Designing a nanobody against YgaV

The site on YgaV, a putative bacterial helix-turn-helix transcriptional regulator, mixes leucines with charged and polar side chains on helices and a connecting loop. A binder has to cover the greasy parts without stripping water from charges it cannot satisfy. All structures and binding outcomes here are computed, not measured.

Target: MEIKQAVVALSALAQQSRLEVFRLLVKLGPEGLSAGQIAETLGIPPATLSFHLKELTHAGLIESQKVGRSVIYAVHVQGMNCLMGFLMEDCCQGRPDLCATSRCDTSATQQPKPKQKQKRKTKRTRASRAGARR

Starting nanobody: AVQLQASGGGFVQPGGSLRLSCAASGFTSKLSFINWFRQAPGKEREFVSEIIAVNGRTYYADSVKGRFTISRDNSKNTVYLQMNSLRAEDTATYYCAKIEINIYGPGDITYWGQGTQVTVSS

The predicted pose of the binder on its target:
């Protein structure tokens, strides 16, 4: 990913409704939602949502697939990973502890990818998104 | 407050069937999942099955796939777990939970129901 594409992606996320759409699709997992389901869930007018979905798609952050008569939108995982990789490249130069910190409620950066042994016992809340529950 | 009530447990012979129900009250969010978990004595609570409210997609733990079916009756706001071909290792307290996803901040909220006992024994 090059800087011009990163600017397009960041600009696409720099709007509350688009960020809500993106977060929703991230949390629901790879199967995605139709435009109608997104609009109903978030309370966004259909015409407004159409522009947001186009912007997110153009930025490579989401993708769509036609399933019968419906268009289904889901996170473009490769696009998201490429953006994060561009932003975090070389950020740990000699300071891996700066990049290993977790969430922003503790001045966090993104945590490194977890090991395989996530037979997570706690919370169950996010198991559907971990993919282990497919 | 959100109330979840699981019911339908009991004693059953190996190979038998049971249907659990989870009645949810006090919420209608499309940003939610309904889950079944189980906990055998001395073991950690483990995931069994999930249904996603907005799209109806279902998921199963490998240990129950093909034997258990989760479904939802939207008109009654009730989630069911049909358990077929029951085995002794399915003996546990079964819990339903609602997971309410949070797109605005960190973390999700889990509401637990009361458990119902399932005992599979000769």
């Amino acid at each position: 990913m090059e800087i011009k594409q990163a600017v397009v992606a960041l600009s696409a996320l720099a709007q509350q409704s688009r960020l809500e759409v993106f977060r929703l699709l991230v949390k629901l997992g790879p199967e995605g939602l139709s435009a109608g389901q997104i609009a109903e869930t978030l309370g966004i007018p259909p015409a407004t949502l159409s522009f947001h979905l186009k912007e997110l798609t153009h930025a490579g952050l989401i993708e769509s697939q036609k399933v019968g008569r419906s268009v289904i939108y889901a996170v473009h995982v490769q696009g998201m990973n490429c953006l994060m990789g561009f932003l975090m490249e070389d950020c740990c130069q000699g300071r891996p502890d700066l990049c290993a910190t977790s969430r922003c409620d503790t001045s966090a950066t993104q945590q490194p990818k977890p090991k395989q042994k996530q037979k997570r016992k706690t919370k169950r809340t996010r198991a559907s998104r971990a993919g282990a529950r497919r | 407050a959100v109330q979840l009530q699981a019911s339908g447990g009991g004693f059953v012979q190996p190979g038998g069937s049971l249907r659990l129900s989870c009645a949810a009250s006090g919420f209608t969010s499309k940003l939610s999942f309904i889950n079944w978990f189980r906990q055998a004595p001395g073991k950690e609570r483990e995931f069994v099955s999930e249904i996603i409210a907005v799209n109806g997609r279902t998921y199963y733990a490998d240990s129950v796939k093909g034997r258990f079916t989760i479904s939802r009756d939207n008109s009654k706001n009730t989630v069911y777990l049909q358990m077929n071909s029951l085995r002794a290792e399915d003996t546990a307290t079964y819990y339903c939970a609602k997971i309410e996803i949070n797109i605005y901040g960190p973390g999700d909220i889990t509401y637990w129901g009361q458990g119902t006992q399932v005992t599979v024994s000769s």

Numbering is sequential along each chain, not an antibody scheme. At the start, the binder's CDR3 lies against target Glu20, Arg23, Leu24 and Lys27. CDR1 meets target Leu28, Glu40 and Thr41, and CDR2 reaches Leu28, Glu31 and Leu33. CDR2 and CDR3 also touch the target's basic tail. Each step modifies the best design so far, called the template.

The first step makes F33L, Y59F and I103V, and predicted affinity goes down. In the template, binder Phe33 rests on target Leu28, Tyr59 on the target's tail, and Ile103 on target Glu20, Arg23 and Leu24. All three side chains shrink, so lost packing is plausible, but the variant cannot be placed reliably. The template stays.

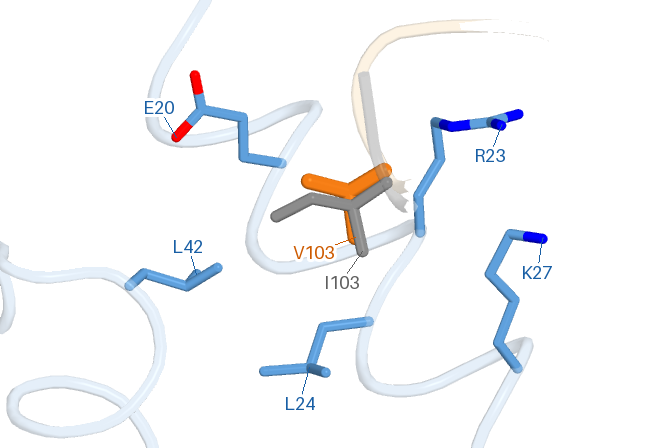
I103V beside target Glu20, Arg23 and Leu24, with the old side chain gray, the new one orange and target residues blue. Dashes in these pictures mark polar contacts in a single prediction; the text follows the consensus of the predictions, so the two can differ.

With I52V, V54T and N102D, the modelled complex seems far more loosely bound, and the set is dropped. Binder Ile52 originally grazes target Leu28, Val54 covers target Leu28 and Leu33, and Asn102 makes backbone hydrogen bonds to target Arg23 and Lys27. No trustworthy pose emerges. A hydroxyl against leucines or a partly buried carboxylate could each be costly.

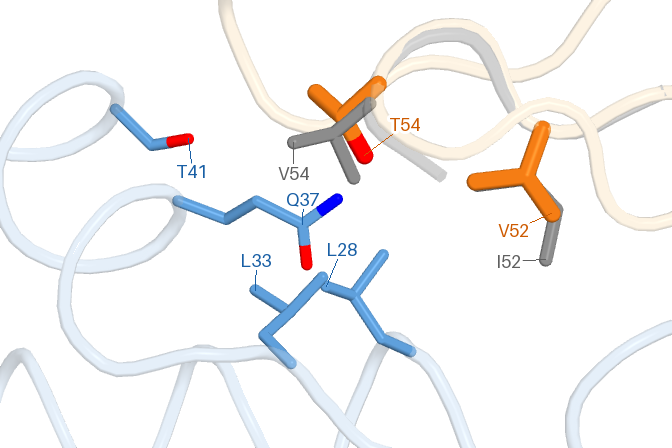
V54T and I52V, laid onto the earlier pose, near target Leu28, Leu33 and Gln37.

Predicted binding after L31P and Y59R is better than the template's, and both carry forward. Binder Leu31 touches target Thr41, whereas proline reaches target Leu24 as well and may stiffen CDR1. Binder Arg59 gives up tyrosine's tail contacts. The pose shifts and sheds other contacts, including binder Glu50's salt bridge to target Arg133. Neither substitution can be credited alone.

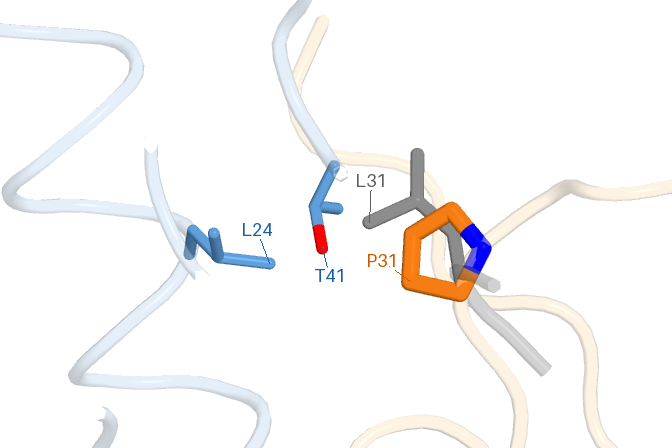
L31P with target Leu24 and Thr41.

Next come I52T, V54Y and I103R, and predicted affinity falls sharply, so the template stands. The original aliphatic side chains meet target Leu28, Leu33 and the patch around Leu24, respectively. There is no dependable model of the new contacts, but tyrosine may be too bulky, and arginine would bring positive charge toward target Arg23.

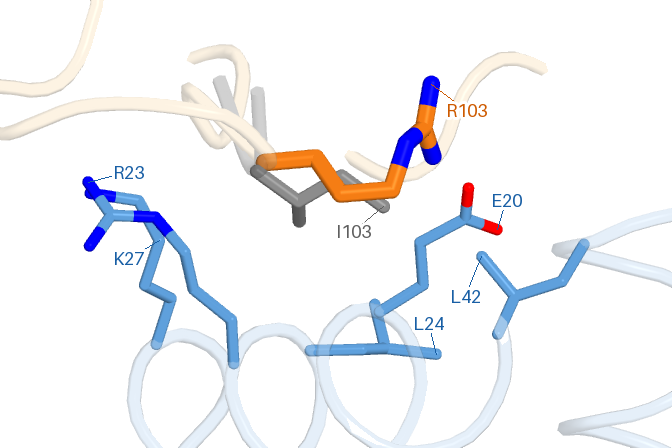
I103R, laid onto the earlier pose, near target Glu20, Arg23 and Leu24.

With I52V alone, the modelled complex seems just as tightly bound, and isoleucine stays. Either side chain only brushes target Leu28, so one methyl group appears to matter little. This suggests that the second step's large loss owes more to V54T, N102D or the combination.

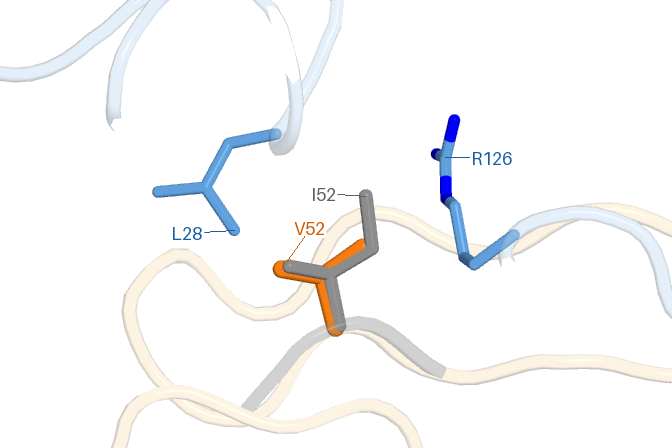
I52V near target Leu28 and Arg126, with the old binder laid onto the new pose.

Binding after R57D is predicted to be worse than the template's, and it is not kept. Binder Arg57 lies against target Glu31. Aspartate keeps that contact but puts two negative charges close together, which probably explains the loss.

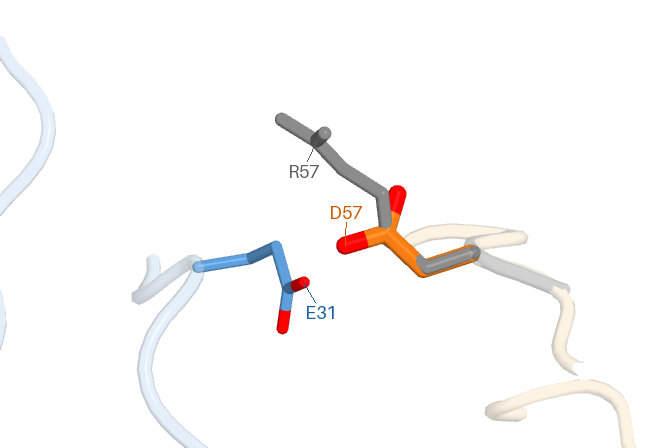
R57D beside target Glu31, with the old binder laid onto the new pose.

The next step makes R57V, and predicted affinity goes up, giving a new template. Valine still rests against target Glu31. As the pose adjusts, binder Val54 gains a backbone hydrogen bond to target Gln37, while binder Ile101 leaves target Leu28. A compact neutral residue may let CDR2 settle better, so a nearby glutamate need not call for a positive partner.

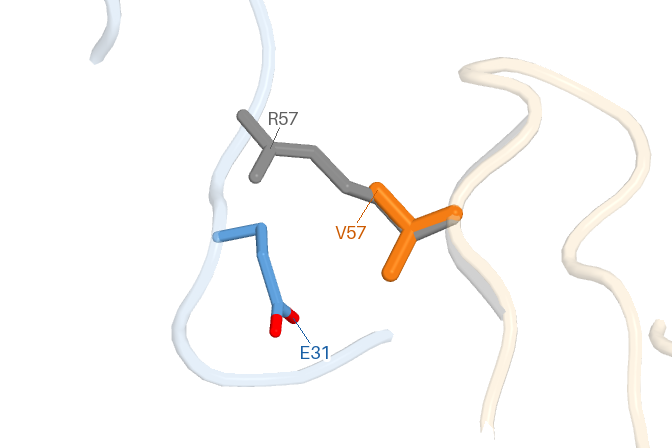
R57V beside target Glu31, with the old binder laid onto the new pose.

With A53T, G105L and I109K, the modelled complex seems more tightly bound, and all three join the template. Binder positions 53 and 109 have no consistent target contact before or after. Binder Gly105's backbone hydrogen bond to target Arg23 gives way to a glancing touch from leucine, and binder Val54 gains contact with target Leu28. That packing may help, but the contacts do not identify which substitution is responsible.

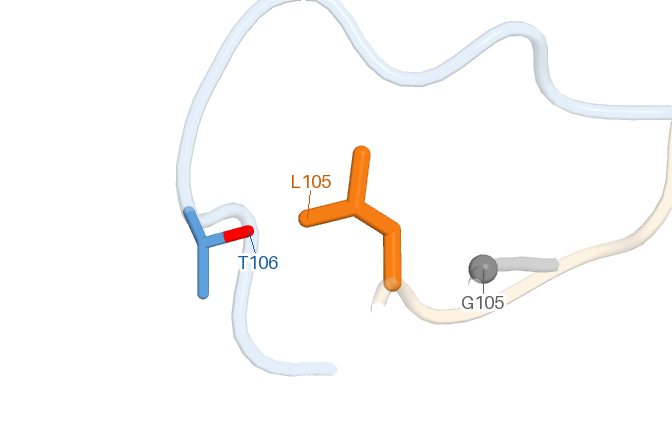
G105L with target Thr106.

Computed binding after I103M is worse than the template's, so isoleucine remains. Methionine keeps the backbone hydrogen bond to target Arg23 and the packing against Arg23 and Leu24, but loses target Glu20. The branched, less flexible isoleucine probably fits this helical surface better, even though both are hydrophobic.

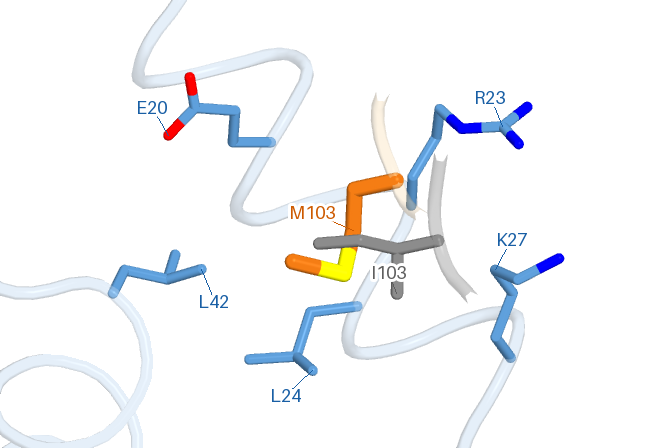
I103M among target Glu20, Arg23 and Leu24.

For V57H with L105Y, predicted affinity stays flat and the template is unchanged. Histidine lies against target Glu31 as valine does, and tyrosine skims target Arg23 as leucine does. Binder Ile52 and Val54 lose packing against target Leu28 and Gln37, respectively, without an evident net cost. Both substituted positions appear to have room for a ring.

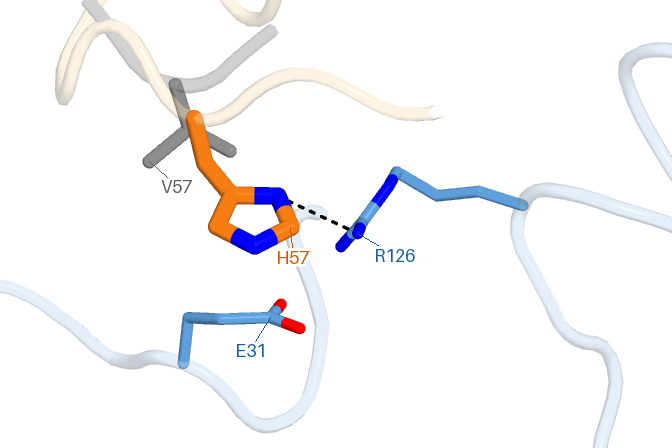
V57H with target Glu31 and Arg126.

With N35D, V57H and I99Q, the modelled complex seems more loosely bound, and none is kept. Binder positions 35 and 99, previously without steady partners, now engage the tail: Asp35 forms a salt bridge with target Arg129, and Gln99 hydrogen bonds to target Arg126 and Arg129. Histidine still meets target Glu31, and the same two CDR2 contacts vanish as in the preceding step. Polar bonds to a probably flexible tail may not repay the cost of ordering and desolvating it.

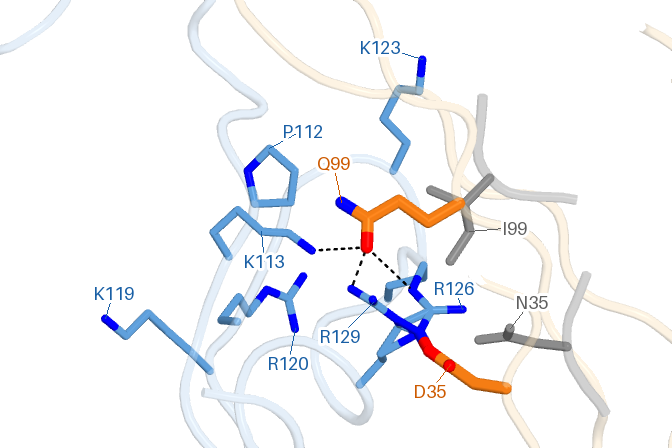
I99Q and N35D with target tail residues including Lys123, Arg126 and Arg129.

Predicted binding after V57R, E100Y and I101L is far worse than that of the template, which stays. Binder Arg57 adds a salt bridge to target Glu31 and a hydrogen bond to the backbone of target Leu28. Binder position 100 still lacks a steady partner, and Leu101 keeps isoleucine's contacts with target Lys27 and Leu28. However, binder Pro31 and Ile52 lose target Leu28, and Val54 loses its bond to target Gln37. This fits the earlier preference for valine over arginine, though the other substitutions may contribute.

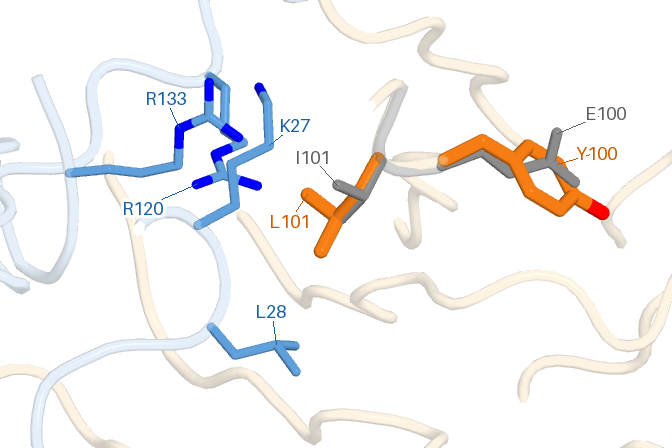
I101L and E100Y with target Lys27, Leu28, Arg120 and Arg133.

The following step pairs E50Y with D108Y, and predicted affinity drops steeply, so neither is adopted. Binder Tyr50 merely grazes target Arg133, where glutamate has no steady contact. Binder Tyr108 trades aspartate's salt bridge with target Lys27 for packing and a bond to its backbone. CDR3 gains further backbone bonds to that lysine, but binder Asn102 loses its bond to target Arg23, and binder Val54 leaves target Gln37. The salt bridge may help hold the loops in register.

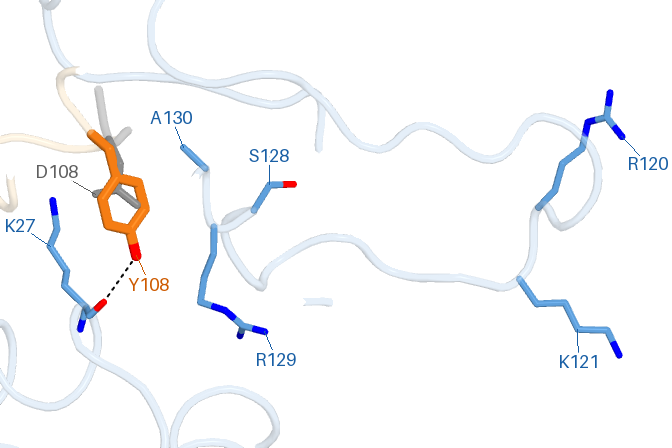
D108Y with target Lys27 and tail residues including Lys121 and Arg129.

With F33R and L105S, the modelled complex seems about as tightly bound, and the template is retained. Binder position 33 exchanges packing against target Leu28 for a hydrogen bond to the backbone of target Lys27. Serine replaces leucine's light touch on target Arg23 with a backbone hydrogen bond. The exchanges may each be neutral or may cancel.

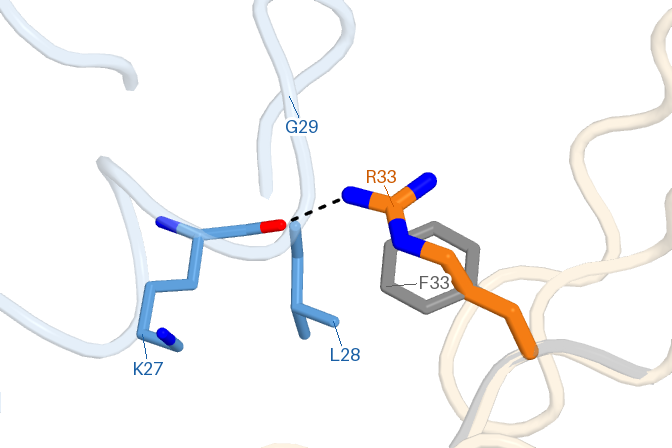
F33R near target Lys27, Leu28 and Gly29, with the old binder laid onto the new pose.

Expected binding after N35D alone is on par with the template's, and asparagine stays. Neither residue contacts the target consistently. The earlier salt bridge to target Arg129 therefore seems to depend on the accompanying substitutions, and N35D by itself does not account for that step's loss.

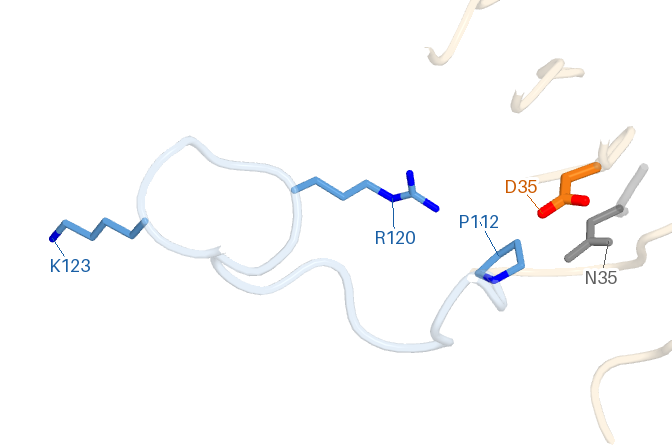
N35D with target Pro112, Arg120 and Lys123.

The best design overall is the template from the eighth step, carrying L31P, A53T, R57V, Y59R, G105L and I109K. Its predicted binding is far better than the starting nanobody's, with moderate confidence in the modelled interface.

Final nanobody: AVQLQASGGGFVQPGGSLRLSCAASGFTSKPSFINWFRQAPGKEREFVSEIITVNGVTRYADSVKGRFTISRDNSKNTVYLQMNSLRAEDTATYYCAKIEINIYLPGDKTYWGQGTQVTVSS

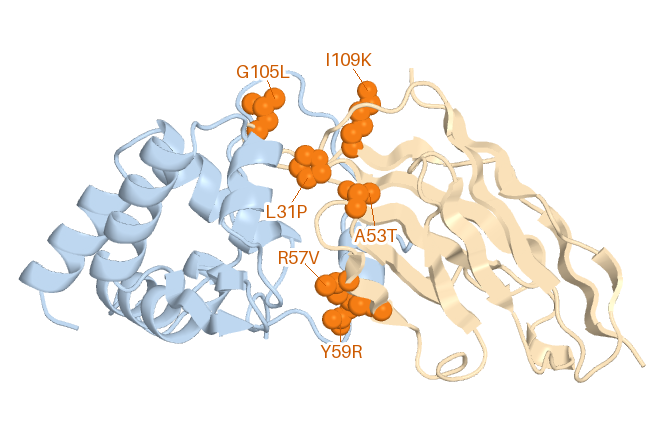
The final complex, with the target pale blue, the binder pale orange and side chains that differ from the start as orange spheres.

The predictions favor compact hydrophobic coverage of target Leu24, Leu28 and Leu33, supplied by binder Pro31, Ile52, Val54, Ile101 and Ile103, with help from Phe33. Isoleucine is preferred at binder position 103, where every variant tried fares worse, although only methionine is tested alone. At binder position 57, small neutral valine beats both arginine and aspartate. Binder positions 33 and 105 appear more forgiving.

Around that core, the favored design keeps a salt bridge from binder Asp108 to target Lys27, and backbone hydrogen bonds from binder Asn102 and Ile103 to target Arg23 and from Val54 to target Gln37. Binder Tyr104 hydrogen bonds to target Glu20, and binder Asn55 to the backbone of target Gly32. The predictions argue against an acid beside target Glu31 and, less directly because the substitutions come in groups, against polar or bulky residues at binder position 54, removing the charge at 108, or trading contacts on the helices for bonds to the basic tail.